Engineer: A methionine in a loop of our target, an amino acid-binding protein from Clostridia, lies against both CDR1 and CDR3 of this nanobody.

The target sequence is: MNIKVLKDRYSICRLESEDMVPLWVDTKNFISITRTEDELSIVCIDKNIPNEIKSEKGWRVLKVEGPLDFSLIGILSEISGILAKEKISIFVVSTFDTDYILVKEENFEKSIKVLSDNNINII

The starting nanobody is: QVQLVESGGGLVQPGGSLRLSCAASGFTYDNYFDTWVRQAPGKGPEWIATIMGSGKLAYADSTKGRFTISRDNAKNTLYLQMTSLKPEDTALYYCARQAQDPETGEETLYRGPGTQVTVSS

Computed backbone of the complex, before any changes:
């Protein structure tokens, strides 16, 4: 299993469920936009994020190299289980092709080490 | 007819100030975000500031503290107050409006033709 580290830093922004996606959101890099009846949740590159917007900054993104078949099981469970043993909090975005696992910058080096120690190749 | 028209650009010396205006007309909804964007020759567009529907303000780091966005709803006019101008602020400045139909949720982006700001001695 190969995990690719995206080089940029990312933020998780919380907007109101009725909000439009603002023009300050970068849409040319990895992005995740999820609207529920309660919120508009945006994962985007940590650039031009206004301080006035509720956000969690300082995330690194670990992309599972894929695509992953929908019939596959246990890939996310394996990775999250490894990180959970080290008490590393994660945020997960699943796409049609694969999973993106976010870890806080402060936990990044430990995350890479523990994943490598469990025979996950970091690229 | 929906229209956005910028004005107030011109030539200004470094350290100077300008106030840009964007007159909005023909809009039938009031659910919109208003934005200033600039584009220097040979570069991509750069977001400057937004007023969201709630009135919440957002500013780009590159101009934060020097540029102030505001809106006068009675005049349907968006403003950008620029101070401490630098040569790197030279660009075409335009306003953009994201408008949402409250019945259908359909979003449309409108932009004006822009006004040139040139900062040079």
């Amino acid at each position: 299993m190969n995990i690719k580290v995206l080089k940029d830093r990312y933020s998780i922004c919380r907007l109101e469920s009725e909000d439009m996606v603002p023009l300050w959101v970068d849409t040319k890099n990895f992005i995740s936009i999820t609207r529920t009846e309660d919120e508009l949740s945006i994962v985007c590159i940590d650039k031009n994020i206004p301080n006035e917007i509720k956000s969690e900054k300082g995330w690194r993104v670990l992309k599972v190299e894929g695509p992953l078949d929908f019939s596959l099981i246990g890939i996310l469970s394996e990775i999250s289980g490894i990180l959970a043993k080290e008490k590393i909090s994660i945020f997960v975005v699943s796409t049609f092709d694969t999973d993106y696992i976010l870890v806080k910058e402060e936990n990044f080096e430990k995350s890479i080490k523990v994943l490598s120690d469990n025979n996950i190749n970091i690229i | 007819q929906v229209q956005l028209v910028e004005s107030g650009g011109g030539l200004v010396q470094p350290g100077g100030s300008l106030r840009l205006s964007c007159a909005a007309s023909g809009f039938t909804y009031d659910n919109y975000f208003d934005t200033w964007v600039r584009q220097a020759p040979g570069k991509g567009p750069e977001w400057i500031a937004t007023i969201m529907g709630s009135g919440k303000l957002a500013y780009a780091d590159s101009t934060k503290g020097r540029f102030t966005i505001s809106r006068d709803n009675a005049k349907n006019t968006l403003y950008l107050q620029m101070t401490s101008l630098k040569p790197e602020d030279t660009a075409l400045y335009y306003c953009a409006r994201q408008a949402q139909d409250p019945e259908t949720g359909e979003e449309t982006l409108y932009r004006g033709p822009g006004t040139q700001v040139t900062v040079s001695s």

Analyst: That is target Met20, numbering sequentially along each chain without an antibody scheme. Nearby, target Leu23 and Trp24 meet the binder's framework Trp47, while target Pro50, Glu52 and Ile53 face CDR2. All structures and outcomes here are computed predictions, not measurements.

Engineer: Binder Gln98, in CDR3, rests against target Met20 and Leu23 and hydrogen-bonds to the backbone of Val21 and Leu23. Would Gln98Ile bind less well than the starting design?

Analyst: Yes, it is predicted to bind far less well, and the model cannot place it reliably. Isoleucine's side chain cannot make those hydrogen bonds, which may anchor CDR3.

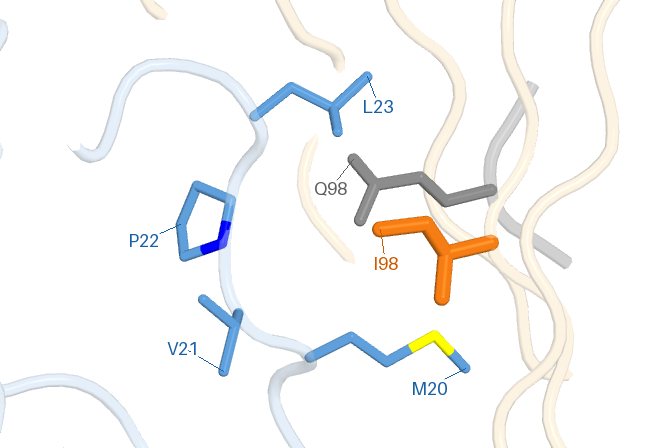
Gln98Ile, with the old side chain in gray, the new one in orange, and target Met20, Val21, Pro22 and Leu23 in blue. The close-ups each come from a single predicted structure, whose polar contacts are dashed; a bond that most other predictions lack is treated as absent in the text.

Engineer: In CDR1, binder Phe33 touches target Asp19, Met20 and Pro22. Does Phe33Tyr tighten or loosen the modelled complex?

Analyst: It tightens the modelled complex and becomes the current lead. Tyrosine stays against Met20 and Pro22 and adds hydrogen bonds to Asp19 and the Met20 backbone. Its hydroxyl probably satisfies polar groups that phenylalanine cannot.

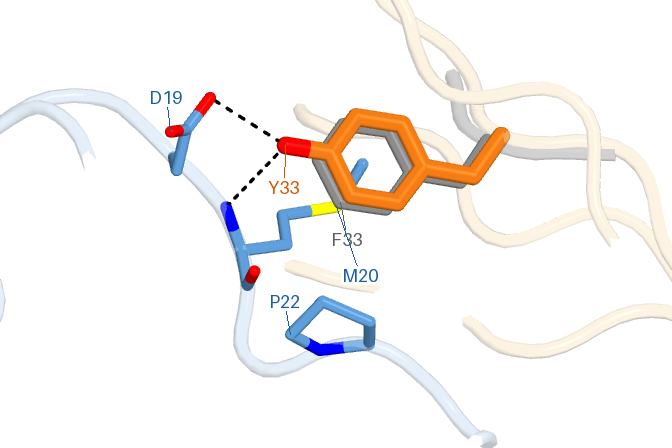
Phe33Tyr beside target Asp19, Met20 and Pro22.

Engineer: Binder Asn31, also in CDR1, only grazes target Met20. Does Asn31Lys retain, exceed or fall short of the current lead's binding?

Analyst: It retains about the same predicted binding and is not kept. Lysine hydrogen-bonds to the backbone of target Glu18, and binder Gln98 regains a bond to that of target Leu23. The contacts don't explain why no benefit follows.

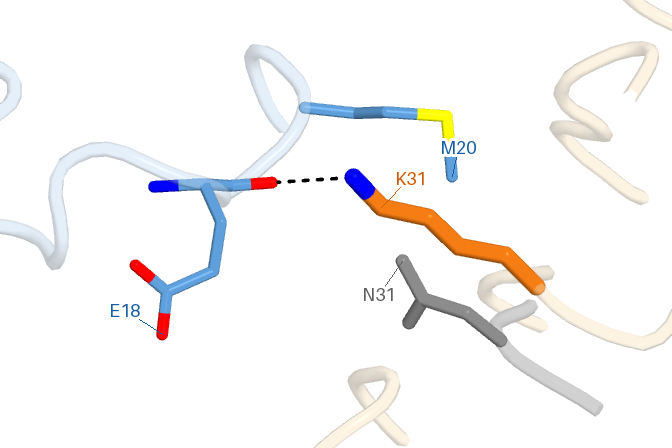
Asn31Lys beside target Glu18 and Met20.

Engineer: Binder Gln100, in CDR3, leans on target Met20. How does Gln100Leu affect the design?

Analyst: It probably matches the current lead, so glutamine stays. Leucine lies against Met20 too, suggesting that this contact gains little from a more hydrophobic side chain.

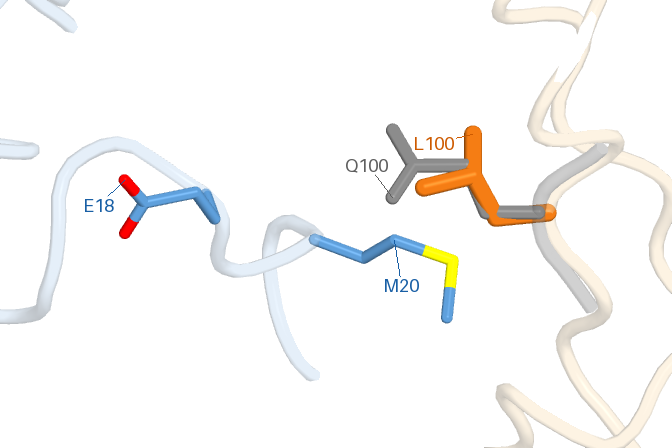
Gln100Leu near target Glu18 and Met20.

Engineer: Back at binder Asn31, with its faint contact to target Met20, how does Asn31Phe compare in affinity?

Analyst: Its predicted affinity is close to that of the current lead, which stands. The ring does settle against Met20, but perhaps too near the edge of the interface to matter.

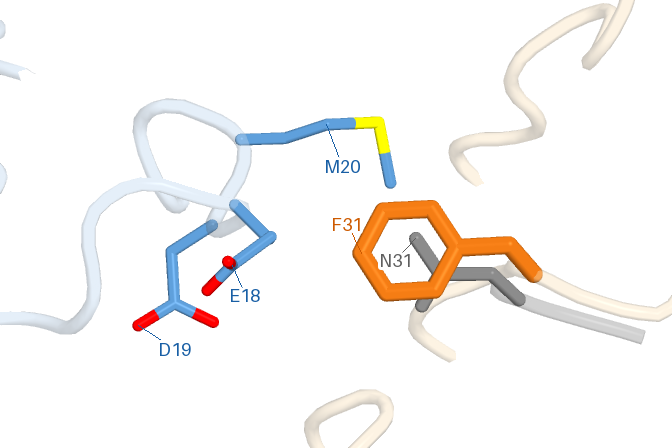
Asn31Phe with target Glu18, Asp19 and Met20.

Engineer: Binder Gln98 contacts target Met20 and Leu23 and bonds to the Val21 backbone, while its neighbour Ala99 hardly reaches Met20. Would Gln98Tyr/Ala99Lys bind less well?

Analyst: Yes, far less well in the prediction, and both changes are dropped. No dependable binding arrangement emerges. Their effects cannot be separated, though this result and the isoleucine one both fit a need for glutamine's slim, hydrogen-bonding side chain.

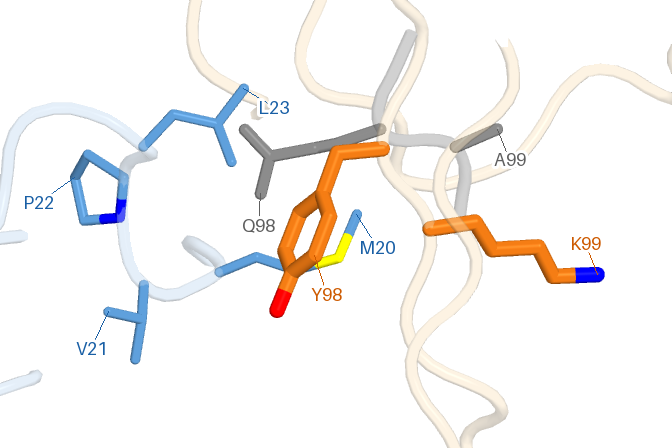
Gln98Tyr/Ala99Lys beside target Met20, Val21, Pro22 and Leu23.

Engineer: Binder Ala58, in CDR2, touches target Pro50, and binder Pro102, in CDR3, has no consistent partner on the target. Does Ala58Val/Pro102Leu tighten or loosen the complex?

Analyst: It tightens the modelled complex, and both changes enter the current lead. Valine reaches target Ile53 as well as Pro50, Leu102 still makes no lasting contact, and binder Tyr33 gains packing against target Asp19. Fuller hydrophobic contact at position 58 is a plausible reason, but neither change is tested alone.

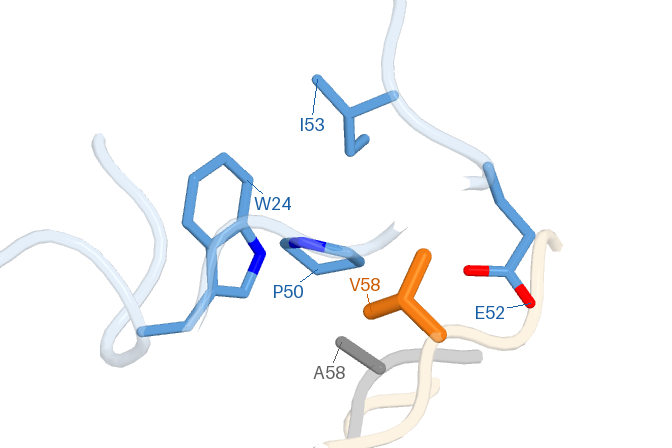
Ala58Val among target Trp24, Pro50, Glu52 and Ile53.

Engineer: Binder Tyr33 now lies against target Asp19 and Met20, hydrogen-bonding to Asp19 and the Met20 backbone. Does Tyr33Gln retain, exceed or fall short of the current lead's binding?

Analyst: It exceeds it in the prediction and is carried forward. Glutamine keeps the packing and backbone bond with Met20 but gives up Asp19. Binder Asn31 gains a bond to the target Glu18 backbone, and binder Met52 trades target Ile53 for Asp19 and Pro22. Tyrosine and glutamine both offer a donor that phenylalanine lacks, and the slimmer glutamine may also let its neighbours fit the loop better.

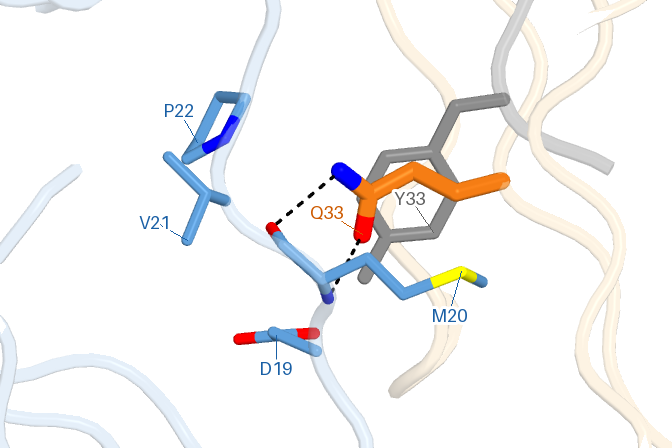
Tyr33Gln beside target Asp19, Met20, Val21 and Pro22.

Engineer: In CDR2, binder Lys56 lies along target Glu52 and hydrogen-bonds to its backbone, while binder Val58 meets target Pro50, Glu52 and Ile53. What is the effect of Lys56Leu/Val58Leu?

Analyst: It probably underperforms the current lead and is set aside. Leu56 still touches Glu52 but loses the hydrogen bond. Leu58 adds target Trp24 to its contacts, and binder Ser54 reaches target Glu18. Losing the bond and a positive charge near an acidic residue may outweigh the extra packing, or Leu58 may be too bulky.

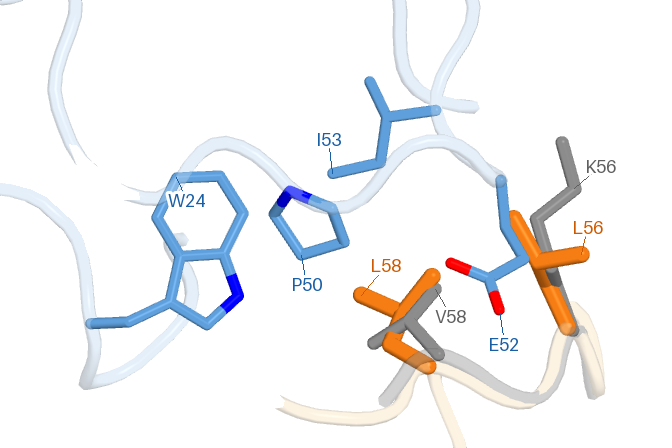
Lys56Leu/Val58Leu with target Trp24, Pro50, Glu52 and Ile53.

Engineer: Binder Gly53, in CDR2, hydrogen-bonds through its backbone to target Asp19. How does the affinity of Gly53Arg compare?

Analyst: Its computed affinity is about level with the current lead's, so glycine stays. Arginine rests on target Glu18 and Met20 instead of bonding to Asp19, and binder Ser54 also meets Glu18. However, binder Asn31 loses its bond to Glu18, binder Val58 leaves target Glu52, and binder Glu107 loses a salt bridge with target Arg35. Gains and losses may cancel.

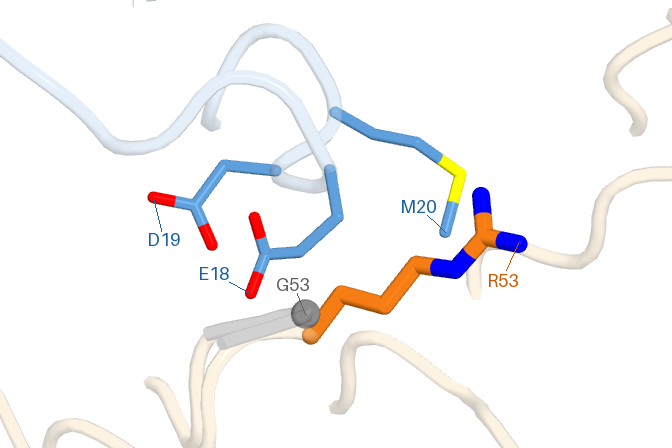
Gly53Arg near target Glu18, Asp19 and Met20.

Engineer: Binder Tyr32, in CDR1, skims target Met20. Binder Ser54, in CDR2, touches target Glu16 and bonds to Asp19 through both backbone and side chain. Would Tyr32Met/Ser54Asn bind less well?

Analyst: Yes, predicted binding is weaker, and neither change is kept. Met32 remains marginal, and Asn54 scarcely reaches Glu16 or Asp19. Binder Asn31 and Gly53 lose their hydrogen bonds, and binder Met52 leaves target Pro22. Disrupted bonding around Asp19 seems a likely cause, although either change could contribute.

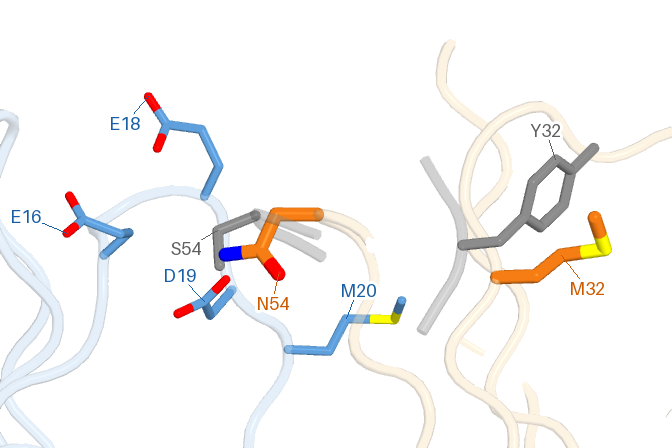
Tyr32Met/Ser54Asn with target Glu16, Glu18, Asp19 and Met20.

Engineer: Binder Met52, in CDR2, sits against target Leu15, Asp19 and Pro22. Does Met52Arg make the complex tighter or looser?

Analyst: The modelled complex loosens, so methionine stays. Arginine forms a salt bridge with Asp19 but abandons Leu15 and Pro22. Binder Lys56 leaves target Glu52 for a salt bridge with Glu16, while the backbone of binder Tyr59 bonds to Glu52. The new charge pairs apparently fail to repay the lost nonpolar fit.

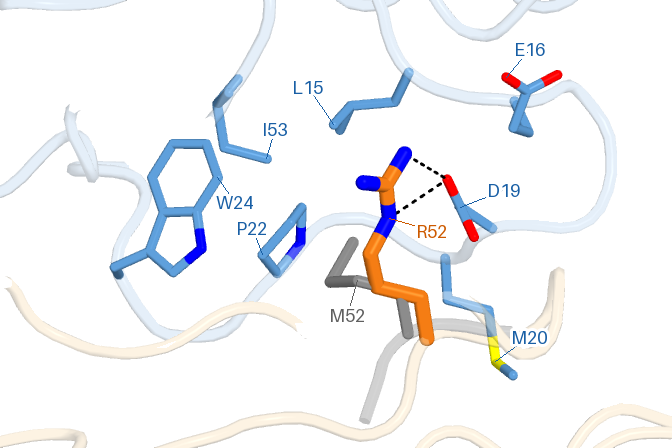
Met52Arg among target residues including Leu15, Glu16, Asp19 and Pro22.

Engineer: From that same methionine on target Leu15, Asp19 and Pro22, does Met52Tyr retain, exceed or fall short of the current lead's binding?

Analyst: It falls far short in the prediction and is dropped. Tyrosine keeps Leu15 and Asp19 but, like arginine, misses Pro22. The hydrogen bonds from binder Asn31 and Gly53 disappear, as does binder Ser54's contact with target Glu16. A rigid ring probably fits poorly where methionine can bend.

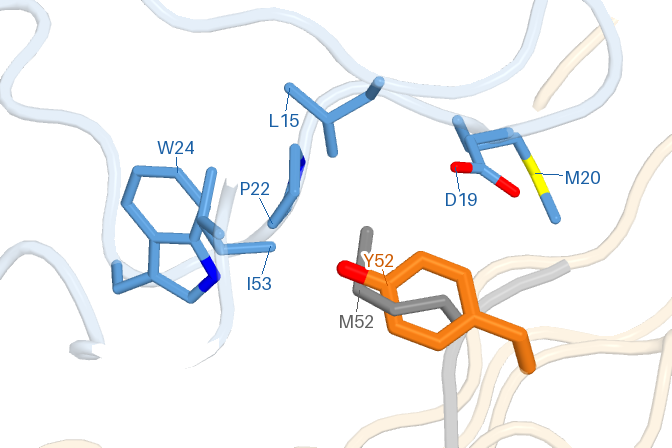
Met52Tyr among target residues including Leu15, Asp19 and Pro22.

Engineer: Returning to binder Gln100, which rests on target Met20, how does Gln100Tyr fare?

Analyst: It probably performs on a par with the current lead, which is unchanged. Tyrosine contacts Met20 as glutamine and leucine do, so this position appears tolerant.

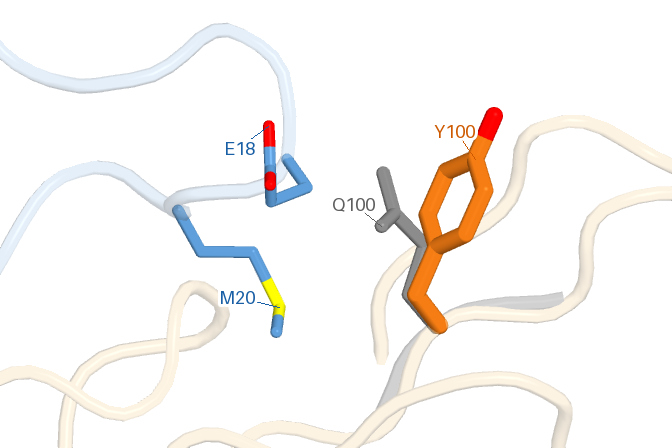
Gln100Tyr near target Glu18 and Met20.

Engineer: Binder Gly53 has its backbone bond to target Asp19, and binder Tyr59, also in CDR2, just brushes target Pro50 and Glu52. How does Gly53Ile/Tyr59Ile compare in affinity?

Analyst: Its predicted affinity falls short of the current lead's, and it is not kept. The binder's new Ile53 touches target Glu18, Asp19 and Met20 without the backbone bond, while Ile59 stays peripheral. Binder Ser54 gains contact with Glu18, and binder Asp61 bonds to target Asn51, but binder Asn31, Val58 and Glu107 suffer the same losses as with Gly53Arg. Since that variant holds level, those losses alone don't explain this one. Isoleucine's branching or the removal of Tyr59 may matter.

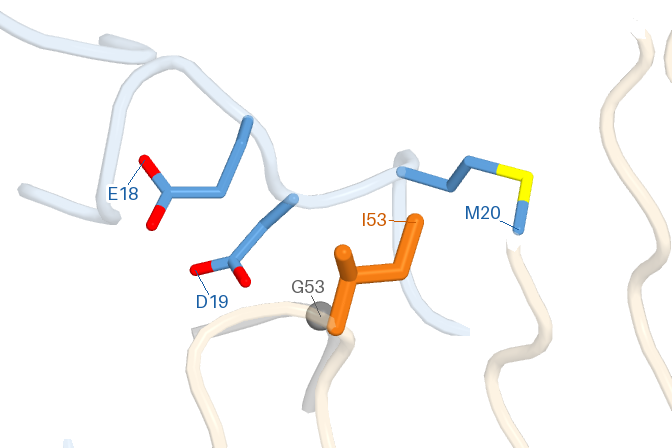
Gly53Ile beside target Glu18, Asp19 and Met20.

Engineer: Which design comes out best overall?

Analyst: The one carrying Phe33Gln/Ala58Val/Pro102Leu, which is predicted to bind far better than the start.

Its sequence is: QVQLVESGGGLVQPGGSLRLSCAASGFTYDNYQDTWVRQAPGKGPEWIATIMGSGKLVYADSTKGRFTISRDNAKNTLYLQMTSLKPEDTALYYCARQAQDLETGEETLYRGPGTQVTVSS

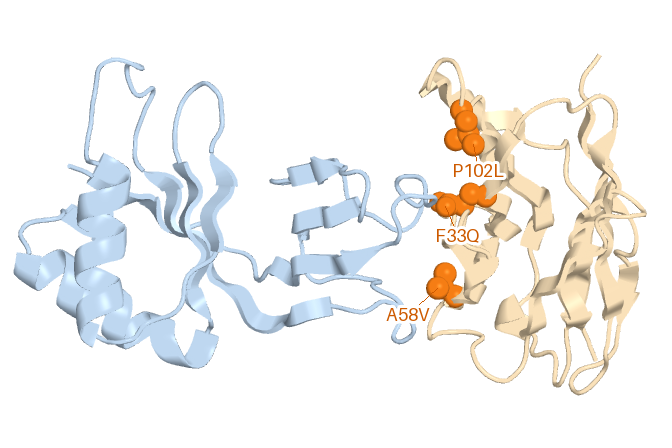
The whole final complex, with the target in pale blue, the binder in pale orange, and side chains that differ from the start as orange spheres.

Engineer: What does this target want from a binder?

Analyst: The predictions favor packing around target Met20 combined with hydrogen bonds to its loop. Glutamines suit binder positions 33 and 98, bonding to the backbone of target Met20 and Val21 respectively. Small binder residues, Gly53 and Ser54, hold target Asp19, while the binder's flexible, nonpolar Met52 spans target Leu15 and Pro22. Against the target's Pro50 to Ile53 stretch, they favor binder Lys56 as a hydrogen-bond donor and Val58 as a modest hydrophobe, though the evidence at positions 54, 56 and 58 comes from paired changes.

They argue against replacing binder Gln98, putting arginine or tyrosine at binder position 52, or disturbing the hydrogen bonds of CDR2 for the sake of extra packing. The alternatives tried at binder positions 31 and 100 are tolerated but bring no predicted gain.